A binder for this site on a galectin from Strongyloidea must cover the exposed side chains of a β-sheet, where nonpolar and aromatic groups lie among charged and polar ones. The chemical problem is to shield the former from water while leaving the latter with suitable partners. All structures and binding effects described here come from computational prediction, and none has been measured in a laboratory.

The target sequence is: MSNVQFSTEIYNPSNPIEVPVKGFTYGQRLRVVLKPTDKKDKKFHINLKNGDDIVVHFNPRLKDEALVFNSFYQGNWQYEERASVVFPFKKNEIYTIEFVATGQNSVTVHLNGMLLYEFKERQSGWSVSSIEVGGDVFIHSIHIG

The starting binder, a miniprotein of 77 residues, is: MMTEQEILKTAEELKDGSGDPDLASVEVILPEEDDPGVIWLIFYDEFNSYSGNLKLPYSKELSKEKIAEYFNDWVAK

Here is the predicted structure of the unmutated complex.
């Protein structure tokens, strides 16, 4: 992927924050720069949403040291997937997290430039209309492009 | 105390002076009010991909000269 430019950049947002996204197709990426905290339950989430559905739920849980992925369709949580990598998040460290549309069938999640997980689509024809970030985290910025 | 803008300008001058394509842009993140004392410099390459970070102490002793020392030590690795 060569020249990535972000059309919308939001700094120092509230927590939680939901930001509209006008499509999320092959070659596009979403970036969240954040710092996990331990003021509550030591977990945070980034949701790529389509209306009330969640296409990709990314939920690092620092207490469990688990990278949890799921989806929410038609009022129901689906199956949890857990990445089998060494848990990478530490409290009070800054991370650049990116979601990359690989085409019509998956999203890759990158942490500081390294591939962390590939979340395969669960329903054909998925789309993204917003990104939501929340939980036990300081959100520095969200970048949409 | 150096301001965020003074730190950013210093970091931009240092990365520009390095000529390193891996250091094409930089963002500065100050510690929160109740968070002890680390500044993060986040660098992105010419393709706007993450390339690295450098932590600086946030204190009254921080100066343009000290930032340059930290930066030069960091790039030498």
């Amino acid at each position: 992927m060569s020249n990535v430019q972000f059309s919308t950049e939001i700094y120092n947002p509230s927590n939680p924050i939901e930001v509209p996204v006008k499509g999320f197709t092959y070659g596009q990426r979403l970036r969240v720069v954040l710092k996990p905290t331990d003021k509550k339950d030591k977990k945070f989430h980034i949701n790529l949403k389509n209306g009330d559905d969640i296409v990709v739920h990314f939920n690092p849980r620092l207490k469990d040291e688990a990278l949890v992925f799921n989806s929410f369709y038609q009022g129901n949580w689906q199956y949890e997937e857990r990445a089998s990598v060494v848990f990478p998040f530490k409290k009070n460290e800054i991370y650049t997290i990116e979601f990359v549309a690989t085409g019509q069938n998956s999203v890759t999640v990158h942490l500081n430039g390294m591939l962390l997980y590939e979340f395969k689509e669960r329903q054909s024809g998925w789309s993204v209309s917003s990104i939501e970030v929340g939980g036990d985290v300081f959100i520095h910025s969200i970048h949409i492009g | 105390m150096m301001t965020e803008q003074e730190i950013l300008k210093t970091a931009e001058e240092l990365k520009d002076g390095s000529g390193d394509p891996d250091l094409a842009s930089v963002e500065v993140i100050l510690p929160e009010e109740d968070d002890p004392g680390v500044i993060w410099l986040i660098f992105y390459d010419e393709f706007n991909s993450y390339s690295g970070n450098l932590k600086l102490p946030y204190s009254k002793e921080l100066s343009k000269e000290k930032i340059a020392e930290y930066f030069n030590d960091w790039v030498a690795k």

Each design carries one mutation in the binder and is compared with the best design so far, initially the starting sequence. The first has aspartate in place of Glu32, a loop residue lying against the target's Phe138. Predicted binding is far weaker, and the mutation is dropped. The variant cannot be placed reliably on the target. Since the charge is unchanged, the shorter side chain may simply fail to reach the aromatic ring.

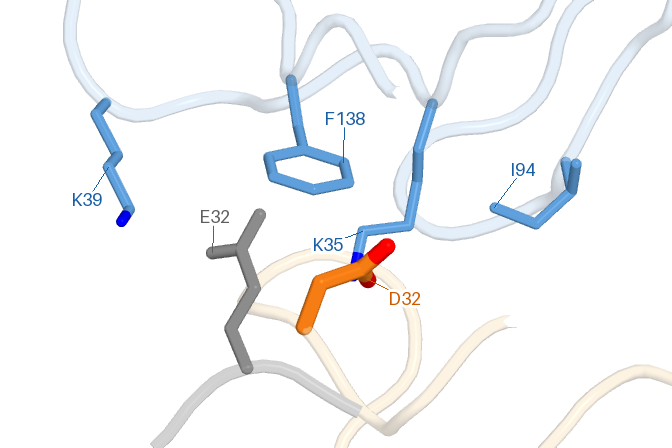
Aspartate (orange) in place of Glu32 (gray), overlaid on the earlier pose, with target residues Lys35, Lys39, Ile94 and Phe138 in blue. Each close-up shows one of several predicted models, with close polar atoms joined by dashes; the text counts only contacts that most of the models share.

The second design has alanine in place of Tyr50, a loop residue that rests on the target's Asn112. It ranks far lower. Alanine contacts the target's Thr96 and Asn112, and some contacts form elsewhere, but the binder's Tyr44 and Asn48 lose hydrogen bonds to target Thr96 and Arg31, respectively. The tyrosine ring probably helps to seat this part of the binder.

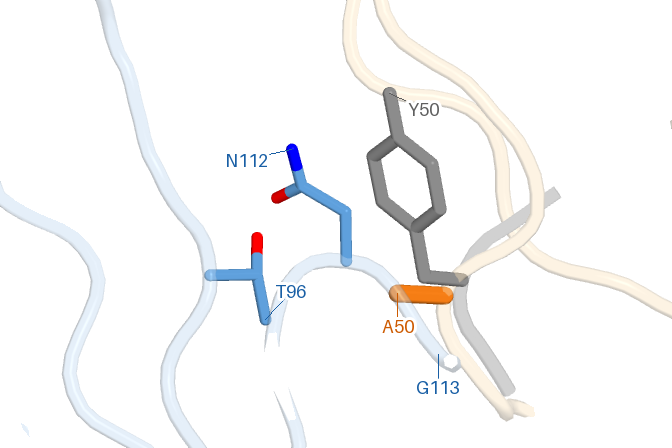
Alanine in place of Tyr50, beside the target's Thr96, Asn112 and Gly113.

Valine in place of Ile42 shortens a second-strand side chain that meets the target's Ile94. The predicted effect is positive, and the mutation is carried forward. Valine only grazes target Ile94 and Thr96, while the binder gains hydrogen bonds from Glu27 to target His140 and from the Phe47 backbone to that of target Val4. A smaller residue may let the surfaces settle together, outweighing the loss of a hydrogen bond to target Arg31 and of the salt bridge between binder Lys55 and target Glu93.

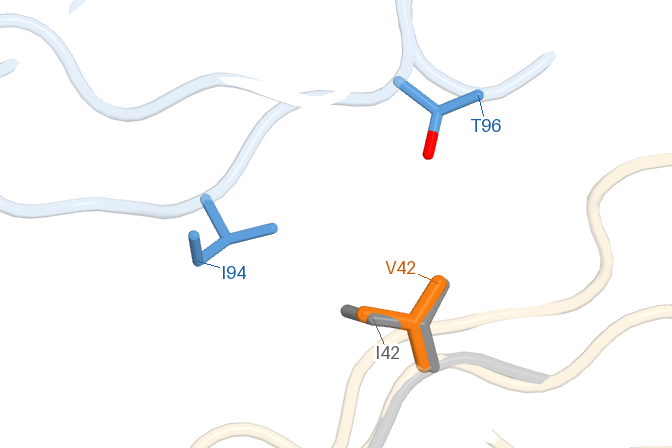
Valine in place of Ile42, with the target's Ile94 and Thr96.

Tyrosine in place of Glu32 exchanges the acid lying against target Phe138 for an aromatic ring. The mutation is predicted to be tolerated, without gain, and is not kept. Tyrosine preserves that contact, and the binder's Asp35 now meets target Asn92. A negative charge therefore appears dispensable at position 32.

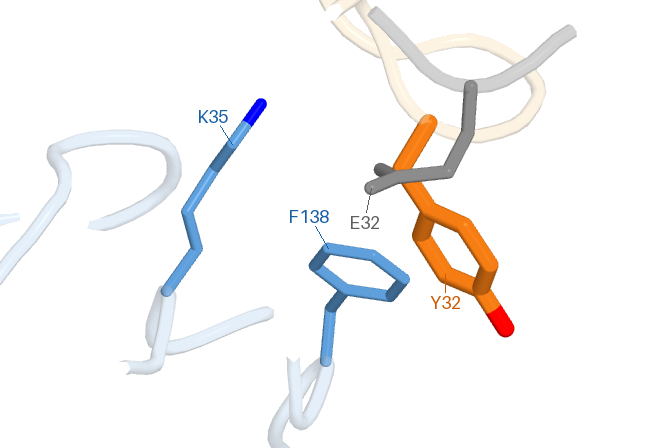
Tyrosine in place of Glu32, near the target's Lys35 and Phe138.

The next design has histidine in place of Trp40, which extends from the second strand over the target's Glu93 and Ile94. Predicted binding is essentially unchanged, so tryptophan stays. Histidine touches only Ile94, but the binder's Lys55 regains its salt bridge to target Glu93, which may compensate for the smaller ring.

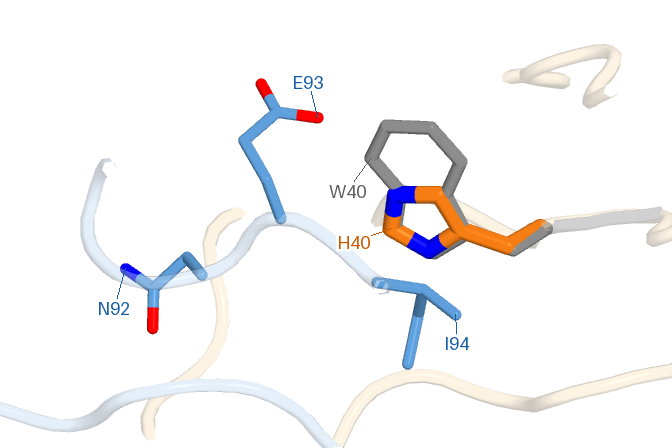
Histidine in place of Trp40, with the target's Asn92, Glu93 and Ile94.

Arginine in place of Glu32 reverses the charge of the side chain next to target Phe138. This is predicted to be severely damaging, and no dependable binding geometry emerges. Arginine has ample length, so repulsion by the target's nearby Lys35 and Lys39 is a plausible cause.

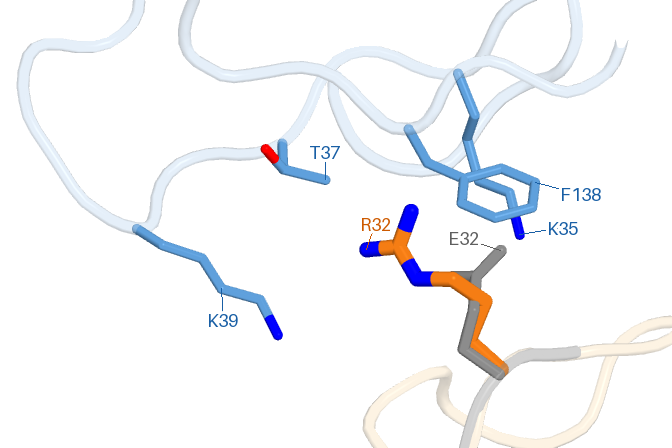
Arginine in place of Glu32, overlaid on the earlier pose, among the target's Lys35, Thr37, Lys39 and Phe138.

Tyrosine in place of Phe47 adds a hydroxyl to a loop residue that touches target Met1 and shares a backbone hydrogen bond with target Val4. The design ranks about level, and phenylalanine is retained. Both interactions persist, joined by a contact with target Asn3 that seems to add little.

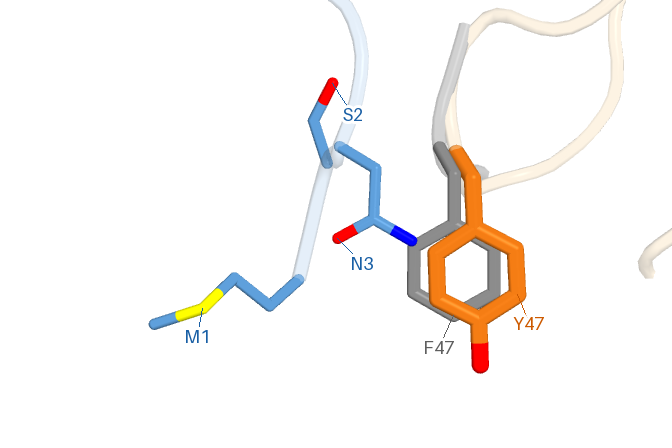
Tyrosine in place of Phe47, beside the target's Met1, Ser2 and Asn3.

On the third strand, leucine in place of Asn53 replaces an amide that hydrogen-bonds to the backbone of target Ile94. The predicted effect is strongly negative. The binder's position becomes uncertain, so no new contacts can be assigned. Leucine is similar in size but has no polar group, and may leave that part of the target backbone without a partner.

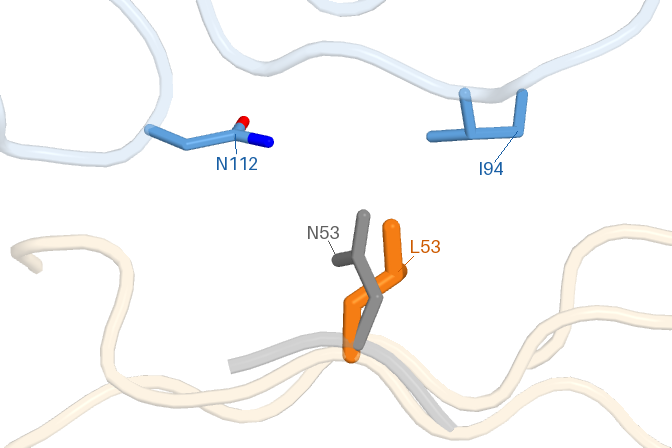
Leucine in place of Asn53, overlaid on the earlier pose, with the target's Ile94 and Asn112.

Aspartate in place of Glu32 is examined again, now alongside the binder's Val42, where the glutamate still lies against target Phe138. Once more the design ranks far lower and has no well-defined placement. Taken together, the variants suggest that position 32 needs both sufficient reach and freedom from positive charge.

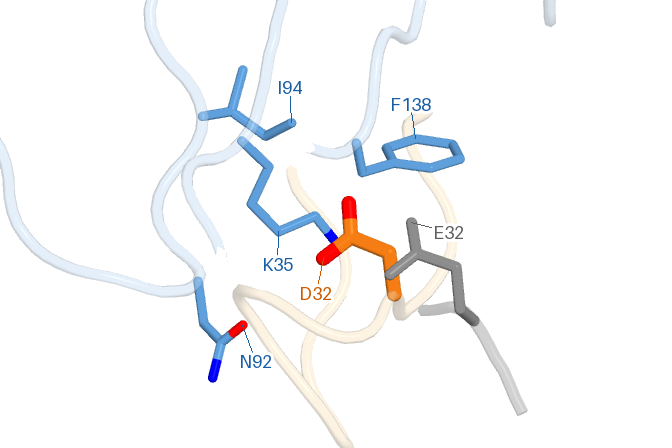
Aspartate in place of Glu32, overlaid on the earlier pose, with the target's Lys35, Asn92, Ile94 and Phe138.

Glutamine in place of Tyr50 substitutes a flexible amide for the ring that now covers the target's Thr96 and Asn112. Predicted binding is much weaker, and the complex cannot be modelled with confidence. As neither alanine nor glutamine serves, the broad, rigid surface of tyrosine is probably what matters.

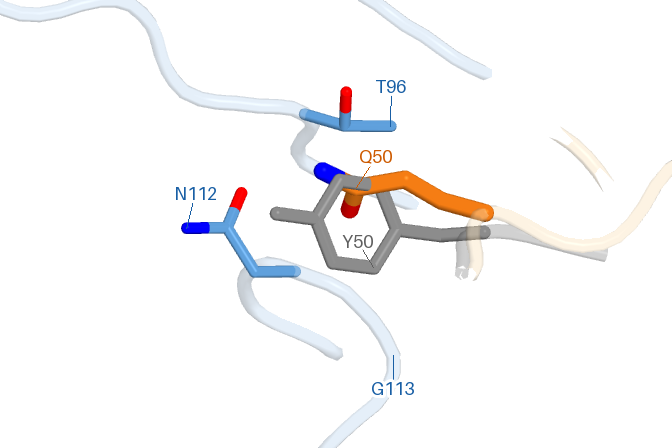
Glutamine in place of Tyr50, near the target's Thr96, Asn112 and Gly113.

Tyrosine in place of Trp40 changes the ring lying over target Glu93 and Ile94. This design ranks lower. Like histidine, tyrosine keeps only the Ile94 contact and restores the salt bridge of binder Lys55. Here, however, the binder also loses the hydrogen bonds from Glu27 to target His140 and from Asn53 to the target backbone, which may explain the difference.

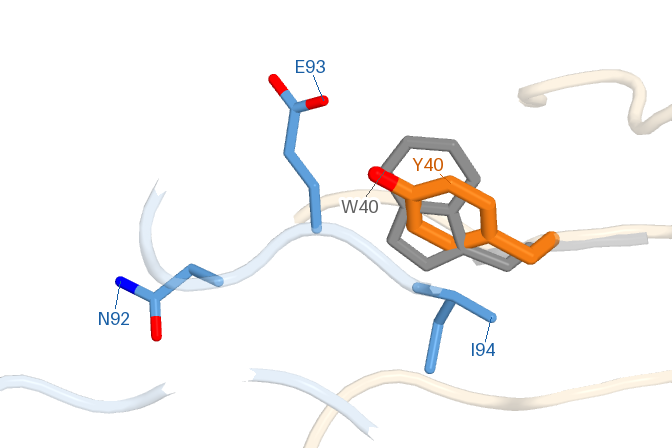
Tyrosine in place of Trp40, beside the target's Asn92, Glu93 and Ile94.

Alanine in place of Asp35 alters a loop residue that forms a salt bridge with target Lys35. The mutation is predicted to be highly damaging. Alanine makes no lasting contact, and the hydrogen bond from binder Glu27 to target His140 disappears, although one to target Arg31 returns. The missing charge pair is the likeliest cause.

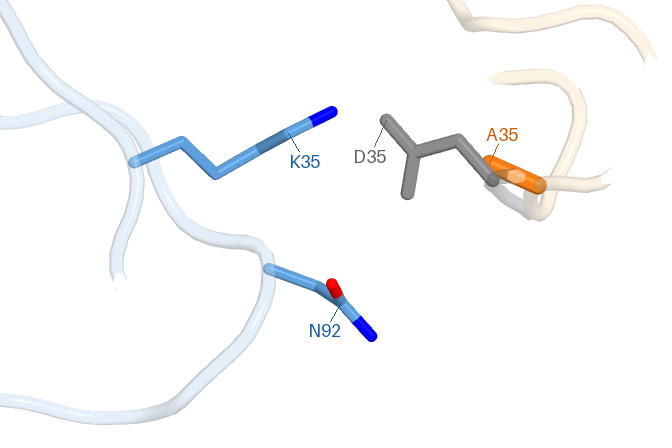
Alanine in place of Asp35, with the target's Lys35 and Asn92.

On the first strand, valine in place of Ile29 trims a side chain that contacts the target's Ile94 and His140. Predicted binding is stronger, and Val29 joins Val42 in the best design so far. Valine keeps both contacts, while the binder's Asp34 comes to rest on target Lys39 and forms a backbone hydrogen bond to target Asn92. Reduced bulk may allow this loop to fit more closely, although binder Glu27 also moves near the like-charged Glu9 of the target.

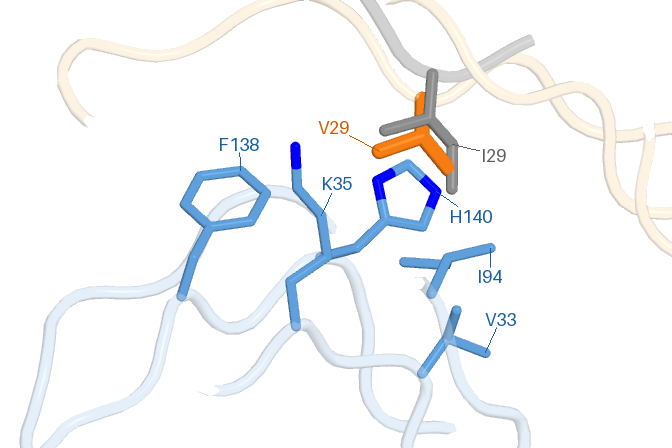
Valine in place of Ile29, among the target's Val33, Lys35, Ile94, Phe138 and His140.

Leucine in place of Glu27 removes that first-strand acid, which touches and hydrogen-bonds to target Tyr11. The mutation is predicted to be advantageous and is carried forward with both valines. Leucine lies against the target's Tyr11 and His140, and the backbone of binder Val28 gains a hydrogen bond to the same histidine. Nonpolar contact with the rings and relief of repulsion from target Glu9 probably both contribute.

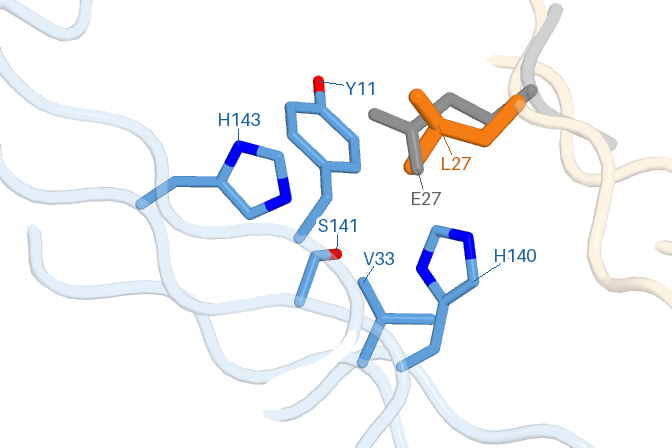
Leucine in place of Glu27, with the target's Tyr11, Val33, His140, Ser141 and His143.

Aspartate in place of Ser49 puts a charge on a loop residue that only brushes the target's Arg29 and Arg31. The predicted effect is neutral, and serine remains. A salt bridge forms with target Arg29, but its benefit may be offset by the cost of stripping water from the charges.

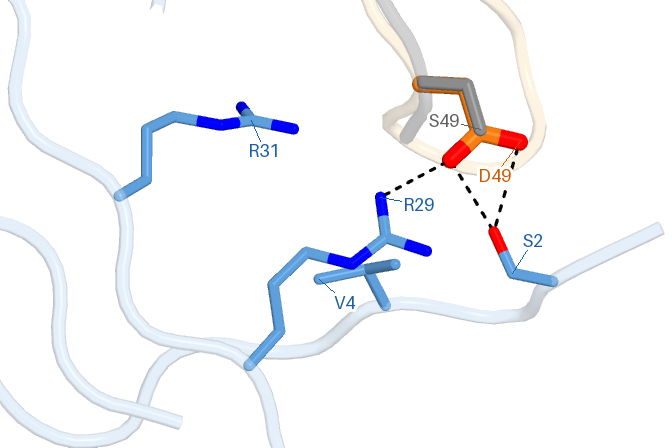
Aspartate in place of Ser49, near the target's Ser2, Val4, Arg29 and Arg31.

Glutamine in place of Lys77 changes the binder's C-terminal residue, which has no persistent contact with the target. The ranking hardly moves, and the mutation is set aside. Glutamine likewise finds no partner, consistent with a position outside the interface.

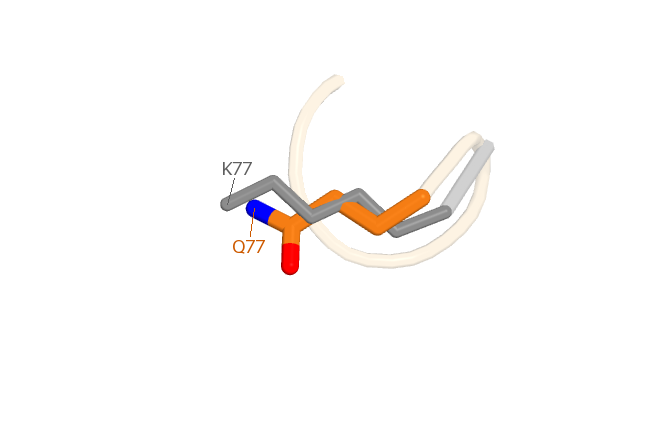
Glutamine in place of Lys77, with no target residue near enough to be drawn.

Asparagine in place of Val29 introduces an amide where valine meets target Ile94 and His140. Predicted binding is far weaker. The binder shifts, with asparagine hydrogen-bonding to the target's Asn12 and His140 and touching its Phe138. Other contacts form, but binder Leu27 and Val28 both lose their hold on target His140. A nonpolar residue at position 29 seems necessary to keep the strand aligned.

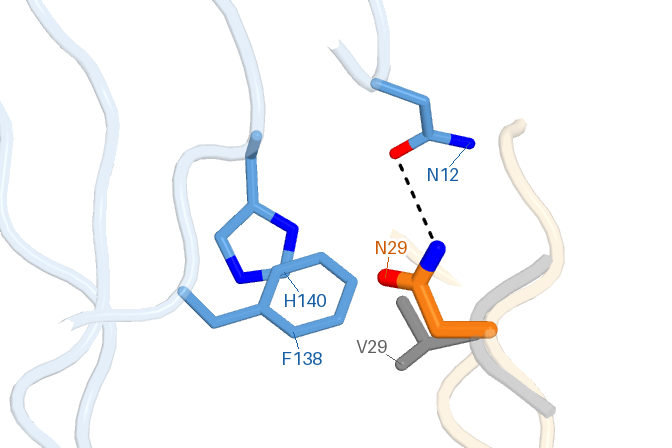
Asparagine in place of Val29, with the earlier binder overlaid on the new pose beside the target's Asn12, Phe138 and His140.

Glycine in place of Asn48 deletes a loop side chain that touches target Val4 and hydrogen-bonds to its backbone and to target Arg31. The mutation is predicted to be tolerated, but brings no advantage and is not adopted. Glycine keeps a backbone hydrogen bond to Arg31, and the backbone of binder Phe47 pairs again with target Val4, perhaps making up the loss.

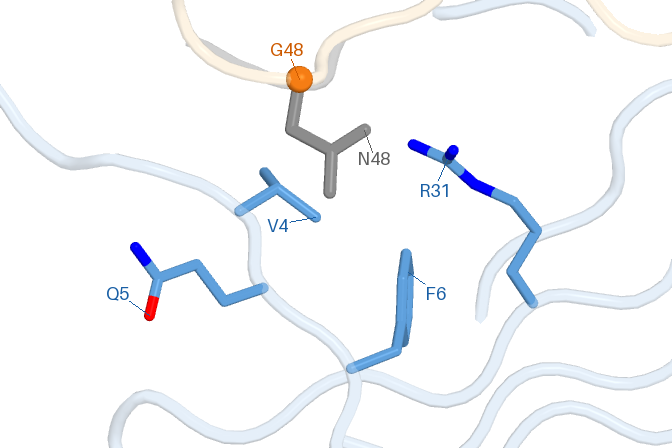
Glycine in place of Asn48, with the target's Val4, Gln5, Phe6 and Arg31.

Tyrosine in place of Asp34 replaces a loop acid that contacts target Thr37, forms a salt bridge with target Lys39 and bonds through its backbone to target Asn92. Predicted binding is about the same, so aspartate stays. Tyrosine keeps these partners, with a hydrogen bond replacing the salt bridge, which suggests that this charge is not essential.

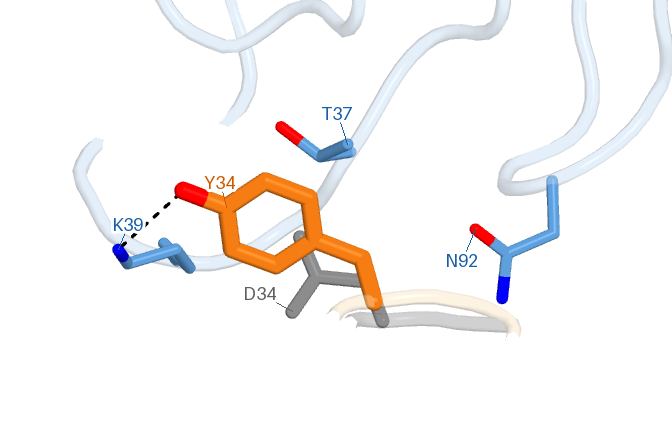
Tyrosine in place of Asp34, beside the target's Thr37, Lys39 and Asn92.

The best design overall combines leucine in place of Glu27, valine in place of Ile29 and valine in place of Ile42. It ranks far higher than the starting design, and its interface is predicted with confidence.

Its sequence is: MMTEQEILKTAEELKDGSGDPDLASVLVVLPEEDDPGVIWLVFYDEFNSYSGNLKLPYSKELSKEKIAEYFNDWVAK

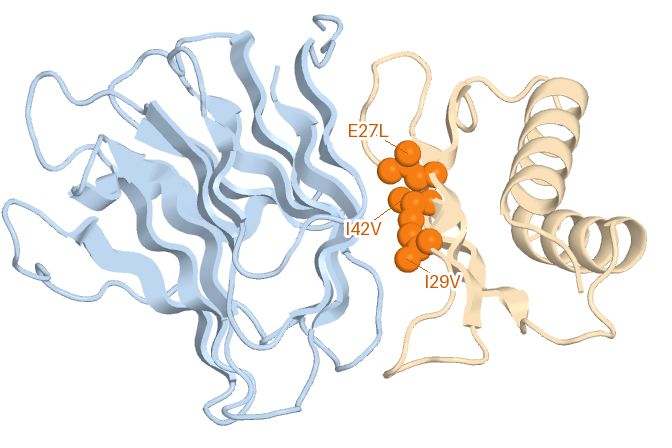
The whole final complex, with the target in pale blue, the binder in pale orange and the side chains of Leu27, Val29 and Val42 as orange spheres.

Against this target, the predictions favor a compact nonpolar centre: valines at binder positions 29 and 42 around target Ile94, and leucine at 27 against target Tyr11 and His140. Isoleucine ranks lower at either valine position, as does glutamate at 27, and asparagine at 29 ranks far lower. Around this centre they favor an acid at 35 for target Lys35, asparagine at 53 for the backbone of target Ile94, tyrosine at 50 over target Asn112, and tryptophan or histidine rather than tyrosine at 40. Position 32 is best served by a side chain that reaches target Phe138, such as glutamate or tyrosine, with aspartate and arginine to be avoided. Binder positions 34, 47, 48, 49 and 77 each accept the one substitution examined, whereas removing the acid at 35, the ring at 50 or the amide at 53 carries a large predicted cost.